# Shaping an antibody against an aphid chromobox protein

The target is Chromobox protein 3-like from Aphis, possibly a single domain of it: MGNRKKYIFDPHKDPFINGYKCGLRPRAILAVVKIRGSRYCIMKWKGTEDASFVKYTFARDKFPVIVIKFYEQLAIQLQRE

The starting antibody Fv is: VH: EVQLLESGGDLIQPGGSLRLSCAASGVTLRNYAMSWVRQAPGKGLEWVSIILLGGYTYYADSVKGRFTISRDNSKNTLYLQMHSLRAEDTAVYYCARYIYLGGFSVWGKGTTVTVSS VL: DIVMTQSPSFLSASVGDRVTITCRASQGVDDNLAWYQQKPGKAPKLLIQAVSTLRSGVPSRFSGSGSGTEFTLTISSLQPEDFATYYCQQSEELPFTFGQGTKVEIK

Here is the predicted structure of the unmutated complex.
Amino acid sequence: MGNRKKYIFDPHKDPFINGYKCGLRPRAILAVVKIRGSRYCIMKWKGTEDASFVKYTFARDKFPVIVIKFYEQLAIQLQRE
Amino acid sequence: EVQLLESGGDLIQPGGSLRLSCAASGVTLRNYAMSWVRQAPGKGLEWVSIILLGGYTYYADSVKGRFTISRDNSKNTLYLQMHSLRAEDTAVYYCARYIYLGGFSVWGKGTTVTVSS
Amino acid sequence: DIVMTQSPSFLSASVGDRVTITCRASQGVDDNLAWYQQKPGKAPKLLIQAVSTLRSGVPSRFSGSGSGTEFTLTISSLQPEDFATYYCQQSEELPFTFGQGTKVEIK
Repeated sequence: MGNRKKYIFDPHKDPFINGYKCGLRPRAILAVVKIRGSRYCIMKWKGTEDASFVKYTFARDKFPVIVIKFYEQLAIQLQRE
Repeated sequence: EVQLLESGGDLIQPGGSLRLSCAASGVTLRNYAMSWVRQAPGKGLEWVSIILLGGYTYYADSVKGRFTISRDNSKNTLYLQMHSLRAEDTAVYYCARYIYLGGFSVWGKGTTVTVSS
Repeated sequence: DIVMTQSPSFLSASVGDRVTITCRASQGVDDNLAWYQQKPGKAPKLLIQAVSTLRSGVPSRFSGSGSGTEFTLTISSLQPEDFATYYCQQSEELPFTFGQGTKVEIK
């Protein structure tokens, strides 16, 4: 269990920690941003109020429904603007 | 109907600190990404910082480590805390609501920061 | 950082003229390109989002086109109220960046 503490979900120390690799399941994507050529999802995780950055390609490949839902909600928001 | 109103701009010496505020009405700031954008006298627009949904922040390299963006959801107010101010920070500071793929859809009137010896 | 370069930096034209402002990105920005109008003493106003989509209330004489790294704002028949500075802005990646601006004066 000491090695598991090395990988605990603490996005305040590492905002790019991948919650899925820490054993969490995704709840929703809050935003998509690109930083220095890499595209990230800001992912909200089940069981915590904290979010973290996950590479977009990882989220797309592992959680395609979550990604689709984000873009559906974004399209609705843009129509209301 | 949506309005953003900045305040807190002032004349200050180099090395000083200021906190800018942006009060919002007609919109719940927590539901949007919010930015500060500045414009030096006679110059173009320069993006300064953003606070995203979920509360994550990102900064232009020119202000990183000196400026902190935050918001108070109970007051529906965005802040920019500025430290170690320099002459090149002299500008009108706007707060703006960001919409993904839409750009900055709503802007405040701006507040002026002058950093001068 | 993605550098946005506008041309021309300054433009003088007559009422009724067709005006074209170009914006070039140093890297591809896909459709993440917006245009703003700023009149003296006022905050910028979003005119066009996603390259070509006009914001509600923006006159139909304004249009946007382009893709990838090359973008154009066109005013089909310049009006006196179009005296302003125009900016392009990319939101493809952080940090977001603006073009240096194009000041349009009416003869």

The site spans target strands carrying Leu30 to Ile35, Arg39, Ile42 and Ala51 to Phe53, plus helical residues between Phe70 and Leu78. Loops contribute Pro15, Phe16, Arg36, Gly37 and Glu81.

H: and L: mark the antibody's heavy and light chains, each numbered sequentially; unprefixed residues belong to the target. All structures and outcomes here are model predictions, untested by experiment.

## L:Glu93→Gln

Problem: What does removing a charge from CDR-L3 do?

Solution: The mutant is predicted to bind more weakly. Neither it nor the starting design can be placed reliably on the target, so contacts offer no explanation.

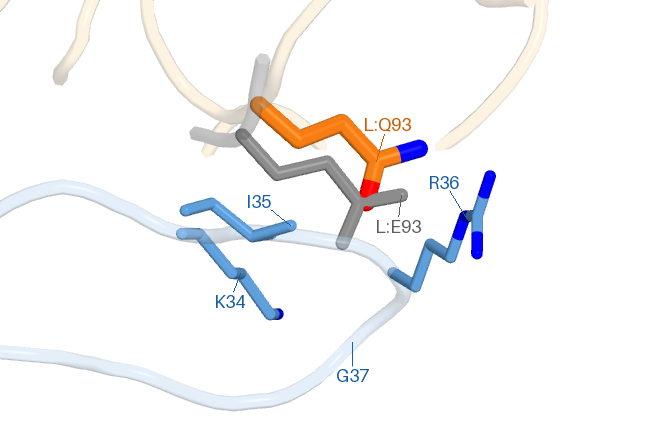
L:Glu93→Gln, old side chain gray and new orange, with target Lys34 to Gly37 in blue. Here and below, any dashes link polar atoms that lie close in one sampled model; the text goes by what most predictions agree on, which may be fewer bonds.

## H:Tyr100→Ser

Problem: How does a small polar residue compare with an aromatic one in CDR-H3?

Solution: The predicted effect is negative. Losing the ring may cost packing surface, but both poses are uncertain. The starting design remains the running best.

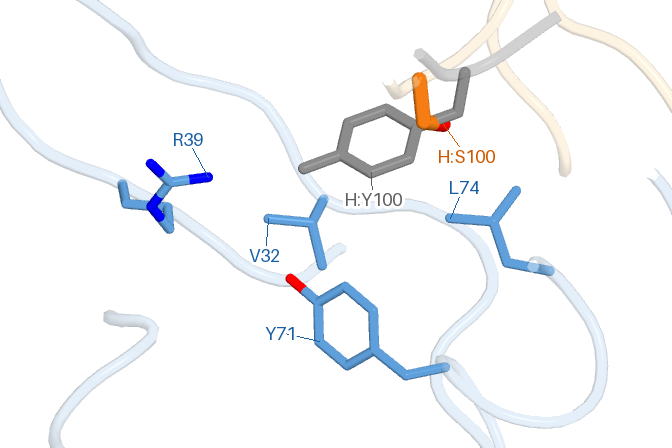
H:Tyr100→Ser with target Val32, Arg39, Tyr71 and Leu74.

## H:Leu53→Pro / L:Asp30→Gly

Problem: What happens with proline in CDR-H2 and glycine in CDR-L1?

Solution: This mutant is predicted to bind much more tightly and becomes the running best. A credible pose emerges, with H:Pro53 against Leu30 and Ile42, while L:Gly30 makes no lasting contact. Proline may stiffen its loop against these hydrophobic residues, though either change could be responsible.

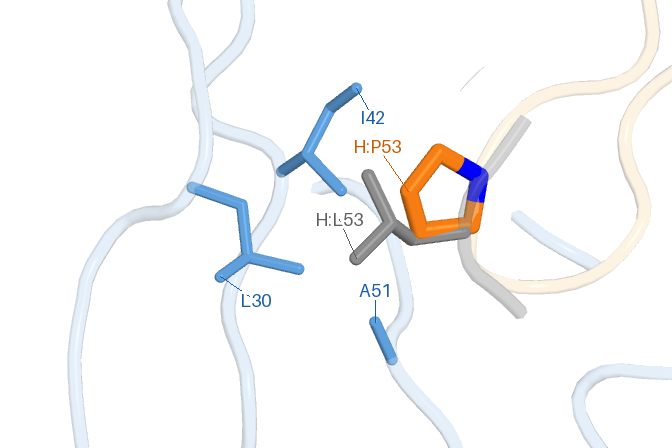
H:Leu53→Pro with target Leu30, Ile42 and Ala51, the old binder overlaid on the new pose.

## H:Ile99→Val / L:Glu92→Ser

Problem: What follows from shortening a side chain in each CDR3?

Solution: The pair is expected to reduce affinity sharply, and the pose becomes uncertain. H:Ile99 only grazes Gln77, whereas L:Glu92 packs against Lys34, shares a backbone hydrogen bond with it and forms a salt bridge to Arg39. Losing that charge pair is a plausible cause, but it is not isolated.

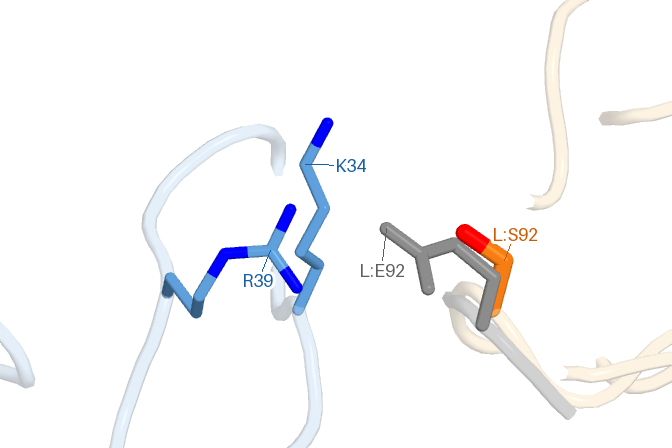
L:Glu92→Ser with target Lys34 and Arg39, the mutant overlaid on the earlier pose.

## H:Ser105→Thr

Problem: Does an extra methyl group in CDR-H3 matter?

Solution: The predicted effect is positive, and the change is kept. H:Ser105 has no stable contact, while threonine brushes Glu81. H:Tyr100 also gains a hydrogen bond to Arg39, suggesting an indirect benefit through loop positioning.

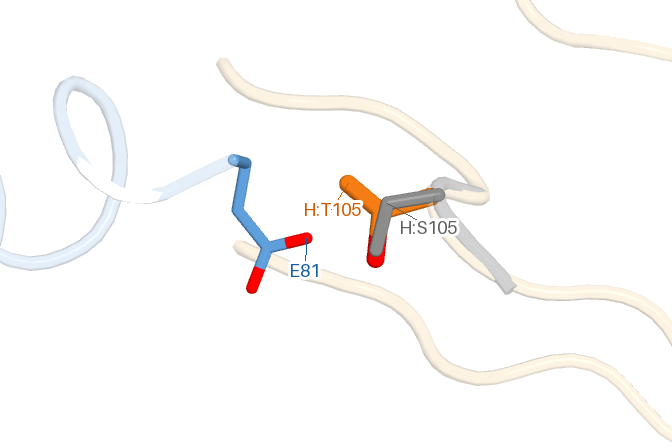
H:Ser105→Thr with target Glu81, the old binder overlaid on the new pose.

## L:Leu94→Ile

Problem: What does moving this side chain's branch point do?

Solution: Predicted binding is about the same, so leucine stays. Both residues touch Val33 and hydrogen-bond to Lys34 backbone to backbone. Isoleucine loses Ile35, while H:Tyr56 trades Ile35 for Ile42 and Ala51, perhaps balancing the loss.

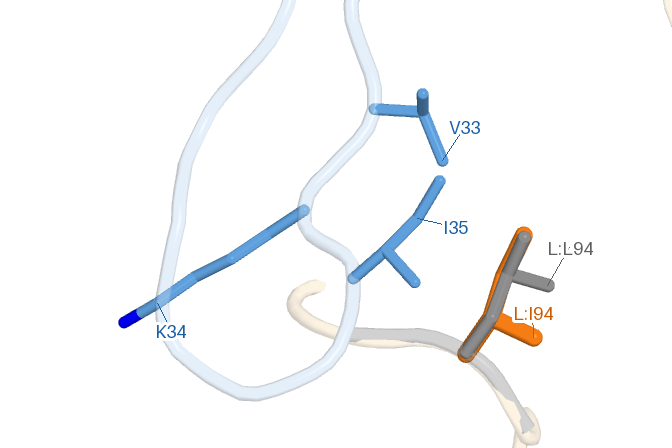
L:Leu94→Ile with target Val33, Lys34 and Ile35.

## H:Leu52→Val

Problem: How does a shorter hydrophobic residue fare in CDR-H2?

Solution: It is expected to reduce affinity. Leucine reaches Val33 and Ile42, valine only Ile42. New packing appears elsewhere, but polar links to Gln77 and Glu81 disappear, so the cost may be spread across the interface.

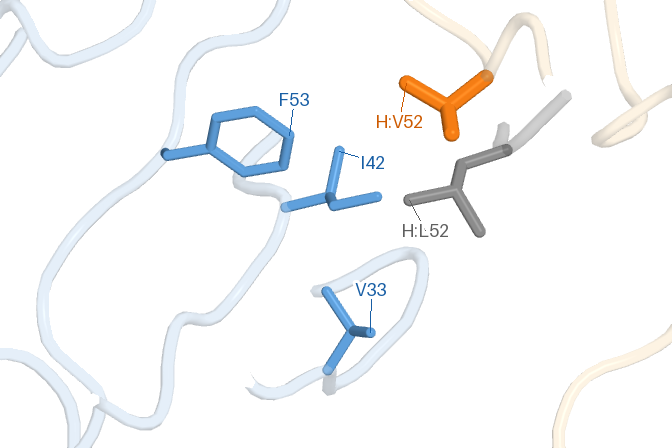
H:Leu52→Val with target Val33, Ile42 and Phe53.

## L:Arg55→Gln

Problem: What if a neutral amide replaces this CDR-L2 arginine?

Solution: Weaker binding is predicted. A salt bridge with Glu81 fades to a glancing contact, and H:Tyr100 loses its hydrogen bond to Arg39. The penalty may come from that indirect loss rather than from the missing charge.

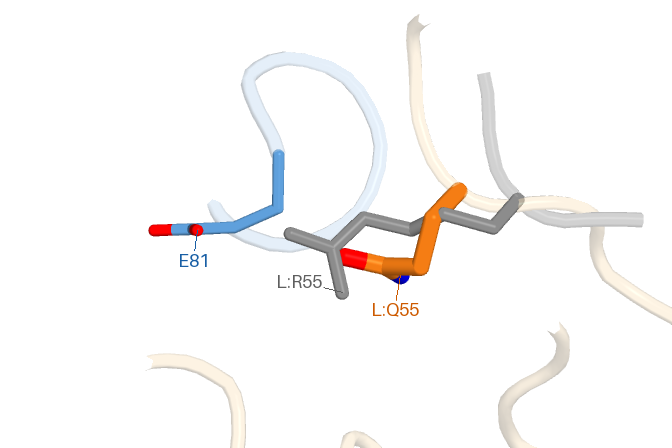
L:Arg55→Gln with target Glu81.

## H:Tyr56→Phe

Problem: What does removing this CDR-H2 hydroxyl do?

Solution: The change is expected to enhance affinity and joins the running best. Tyrosine lies against Ile35 and Phe53; phenylalanine settles among Pro15, Ile42, Ala51 and Phe53. Without a hydroxyl needing water or a partner, the ring probably suits this nonpolar patch better.

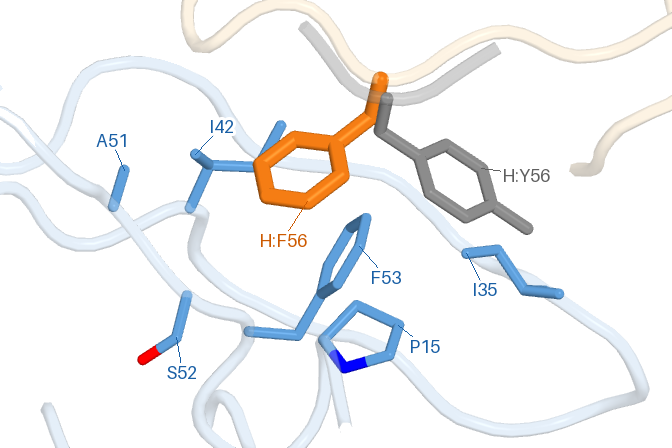
H:Tyr56→Phe with target Pro15, Ile35, Ile42, Ala51 and Phe53.

## L:Glu93→Gln, in a new background

Problem: How does this change behave in the current running best?

Solution: The predicted effect is strongly negative. Glutamate hydrogen-bonds to the backbones of Arg36 and Gly37. Glutamine keeps the Gly37 bond and the packing against Lys34, but lets go of Arg36. A carboxylate, with two accepting oxygens, seems the better match for this loop.

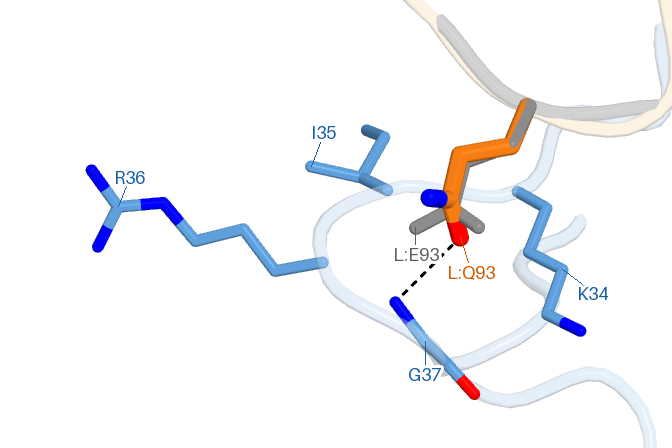
L:Glu93→Gln with target Lys34, Arg36 and Gly37.

## L:Arg55→Gly

Problem: What happens when this side chain is removed entirely?

Solution: Predicted affinity hardly moves, although the Glu81 salt bridge vanishes. The bridge apparently adds little, as often happens when water competes for the charges. Arginine is retained.

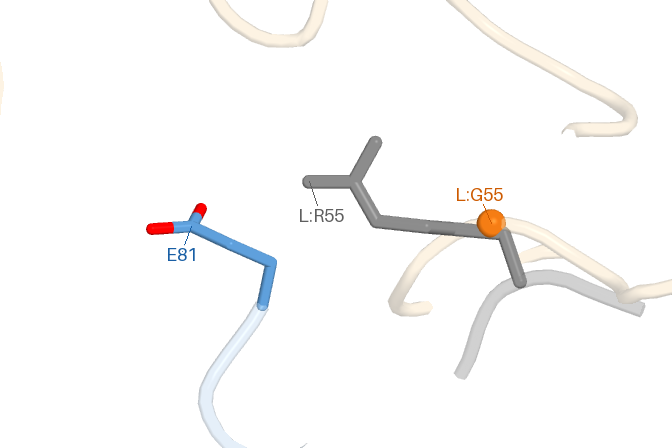
L:Arg55→Gly with target Glu81.

## H:Phe56→Tyr / L:Glu93→Asp

Problem: What comes of restoring the hydroxyl while shortening the acid?

Solution: The mutant is predicted to bind far more weakly. H:Tyr56 returns to Ile35, leaving Pro15, Ile42 and Ala51. L:Asp93 still touches Lys34 but loses the bonds to Arg36 and Gly37, suggesting that reach matters as well as charge. Both changes probably contribute.

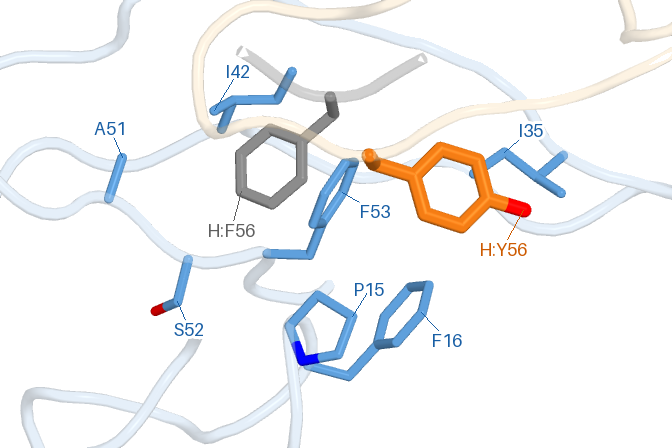
H:Phe56→Tyr with target Pro15, Ile35, Ile42, Ala51 and Phe53.

## H:Pro53→Phe / L:Arg55→Lys

Problem: How do an aromatic ring and a different positive residue combine?

Solution: A large drop in affinity is expected. H:Phe53 keeps Leu30 but loses Ala31, and L:Lys55 does not hold Glu81. H:Phe56 slips off Ile42 and Ala51, and H:Tyr100 loses its Arg39 bond. The bulky ring may displace CDR-H2, though the pairing leaves that open.

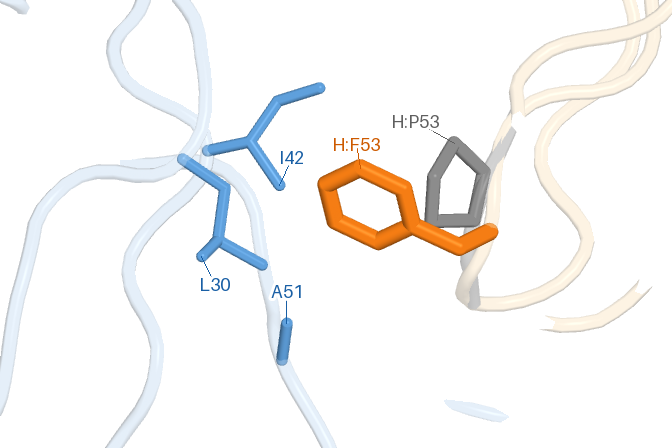
H:Pro53→Phe with target Leu30, Ile42 and Ala51, the old binder overlaid on the new pose.

## H:Tyr58→Leu / H:Tyr100→Phe

Problem: What if both tyrosines become purely hydrophobic residues?

Solution: The predicted effect is negative. H:Leu58 preserves contact with Ile35. H:Phe100 keeps Leu74 but shifts from Val32 and Phe70 to Ala31 and Val33, and loses the Arg39 hydrogen bond. H:Lys64 also nears the like-charged Arg36. Any of these could contribute.

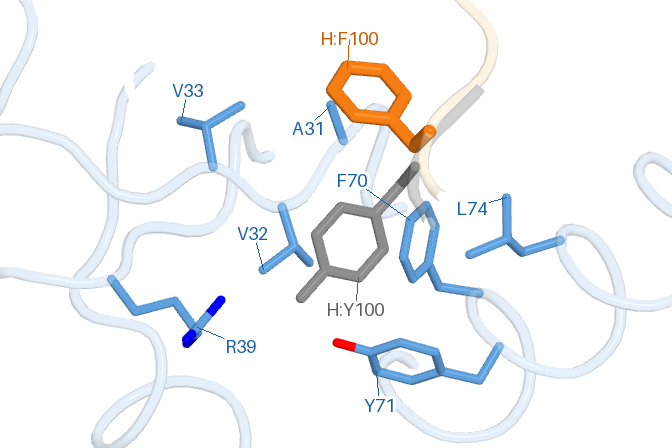
H:Tyr100→Phe with target Ala31 to Val33, Arg39, Phe70 and Leu74.

## H:Tyr58→Lys / L:Leu94→Glu

Problem: How does the interface respond to two new charges?

Solution: Binding is predicted to be much weaker, and no reliable pose remains. H:Tyr58 normally covers Ile35, and L:Leu94 covers Val33. Burying charges against these hydrophobic residues is probably costly.

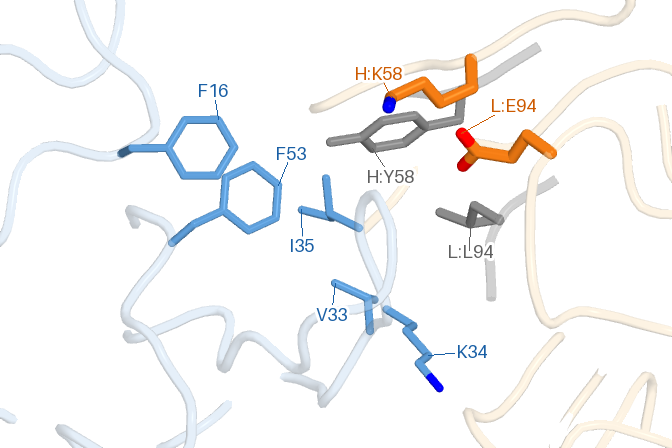
H:Tyr58→Lys / L:Leu94→Glu with target Phe16, Val33, Lys34, Ile35 and Phe53.

## H:Tyr32→Asn / L:Arg55→His

Problem: What do smaller polar residues do in CDR-H1 and CDR-L2?

Solution: The predicted effect is neutral, and neither change is kept. H:Asn32 skims Gln77 just as tyrosine does. L:His55 rests against Glu81 without a salt bridge, again suggesting that the bridge is dispensable.

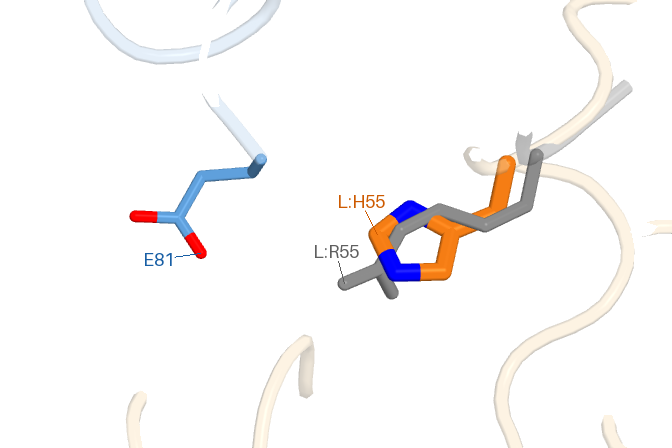
L:Arg55→His with target Glu81.

## H:Tyr58→Ala / L:Ser56→Arg

Problem: What results from trimming one side chain and lengthening another?

Solution: Together they are expected to reduce affinity greatly. H:Ala58 no longer reaches Ile35, and H:Phe56 leaves Ile42 and Ala51. L:Arg56 adds only light touches on Gln79 and Arg80 to serine's faint Glu81 contact. Lost CDR-H2 packing is a likely, though unseparated, cause.

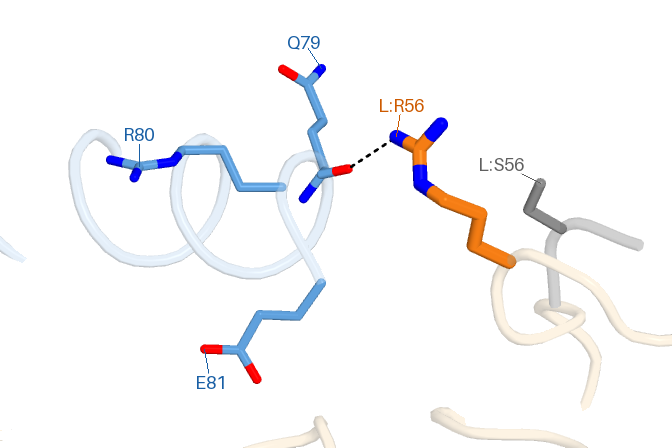
L:Ser56→Arg with target Gln79, Arg80 and Glu81.

## H:Gly54→Met

Problem: What happens when this CDR-H2 glycine gains a side chain?

Solution: The mutant is predicted to bind much more weakly. Glycine only grazes Leu30, whereas methionine meets Ile42, Ala51 and Phe53, and H:Phe56 loses Ala51. The added contacts do not explain the drop; methionine may crowd H:Phe56 or strain a turn that needs glycine.

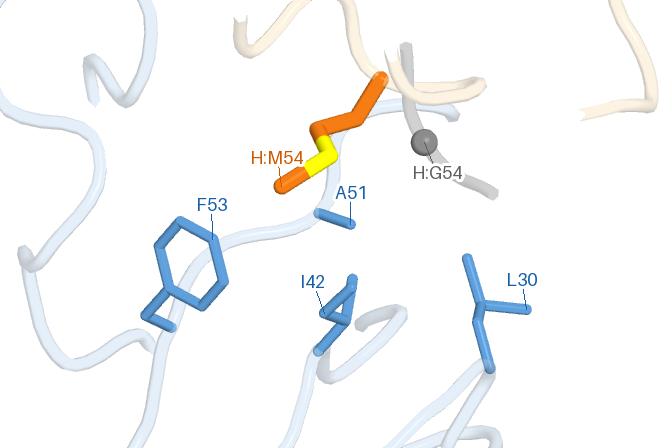
H:Gly54→Met with target Leu30, Ile42, Ala51 and Phe53.

## The resulting design

The overall best carries H:Leu53→Pro / H:Tyr56→Phe / H:Ser105→Thr / L:Asp30→Gly. It has a confidently modelled interface and is predicted to bind far more tightly than the start.

Its sequence is: VH: EVQLLESGGDLIQPGGSLRLSCAASGVTLRNYAMSWVRQAPGKGLEWVSIILPGGFTYYADSVKGRFTISRDNSKNTLYLQMHSLRAEDTAVYYCARYIYLGGFTVWGKGTTVTVSS VL: DIVMTQSPSFLSASVGDRVTITCRASQGVGDNLAWYQQKPGKAPKLLIQAVSTLRSGVPSRFSGSGSGTEFTLTISSLQPEDFATYYCQQSEELPFTFGQGTKVEIK

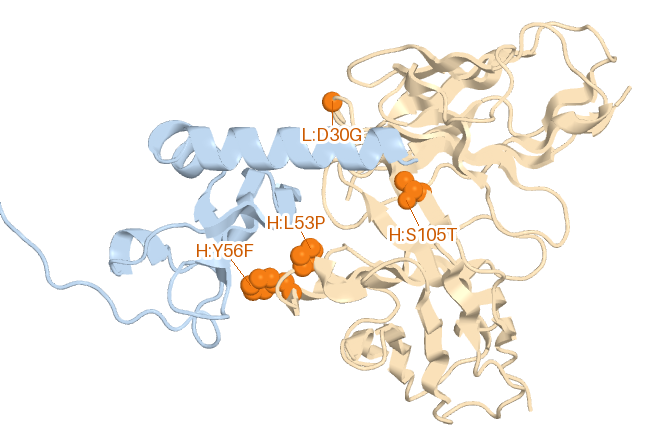
The final complex, target pale blue and binder pale orange, with side chains that differ from the start as orange spheres.

## What this target wants

The predictions favor a hydrophobic CDR-H2 against the target's strands: H:Leu52 on Ile42, compact H:Pro53 on Leu30 and Ala31, H:Phe56 among Pro15, Ile42, Ala51 and Phe53, and a large residue such as H:Tyr58 over Ile35.

In CDR-L3 they favor long acids, with L:Glu92 pairing with Lys34 and Arg39, and L:Glu93 reaching the backbone of Arg36 and Gly37. Beside them, L:Leu94 or isoleucine covers Val33. In CDR-H3, H:Ile99 lies against Gln77 and Leu78, while H:Tyr100 offers a ring to Val32, Phe70 and Leu74 and a hydrogen bond to Arg39, perhaps helped by H:Thr105.

The predictions argue against shortening or neutralizing those acids, adding bulk at H:Pro53 or H:Gly54, and placing charges over Val33 and Ile35, though several of these lessons rest on paired changes. The salt bridge to Glu81 appears optional.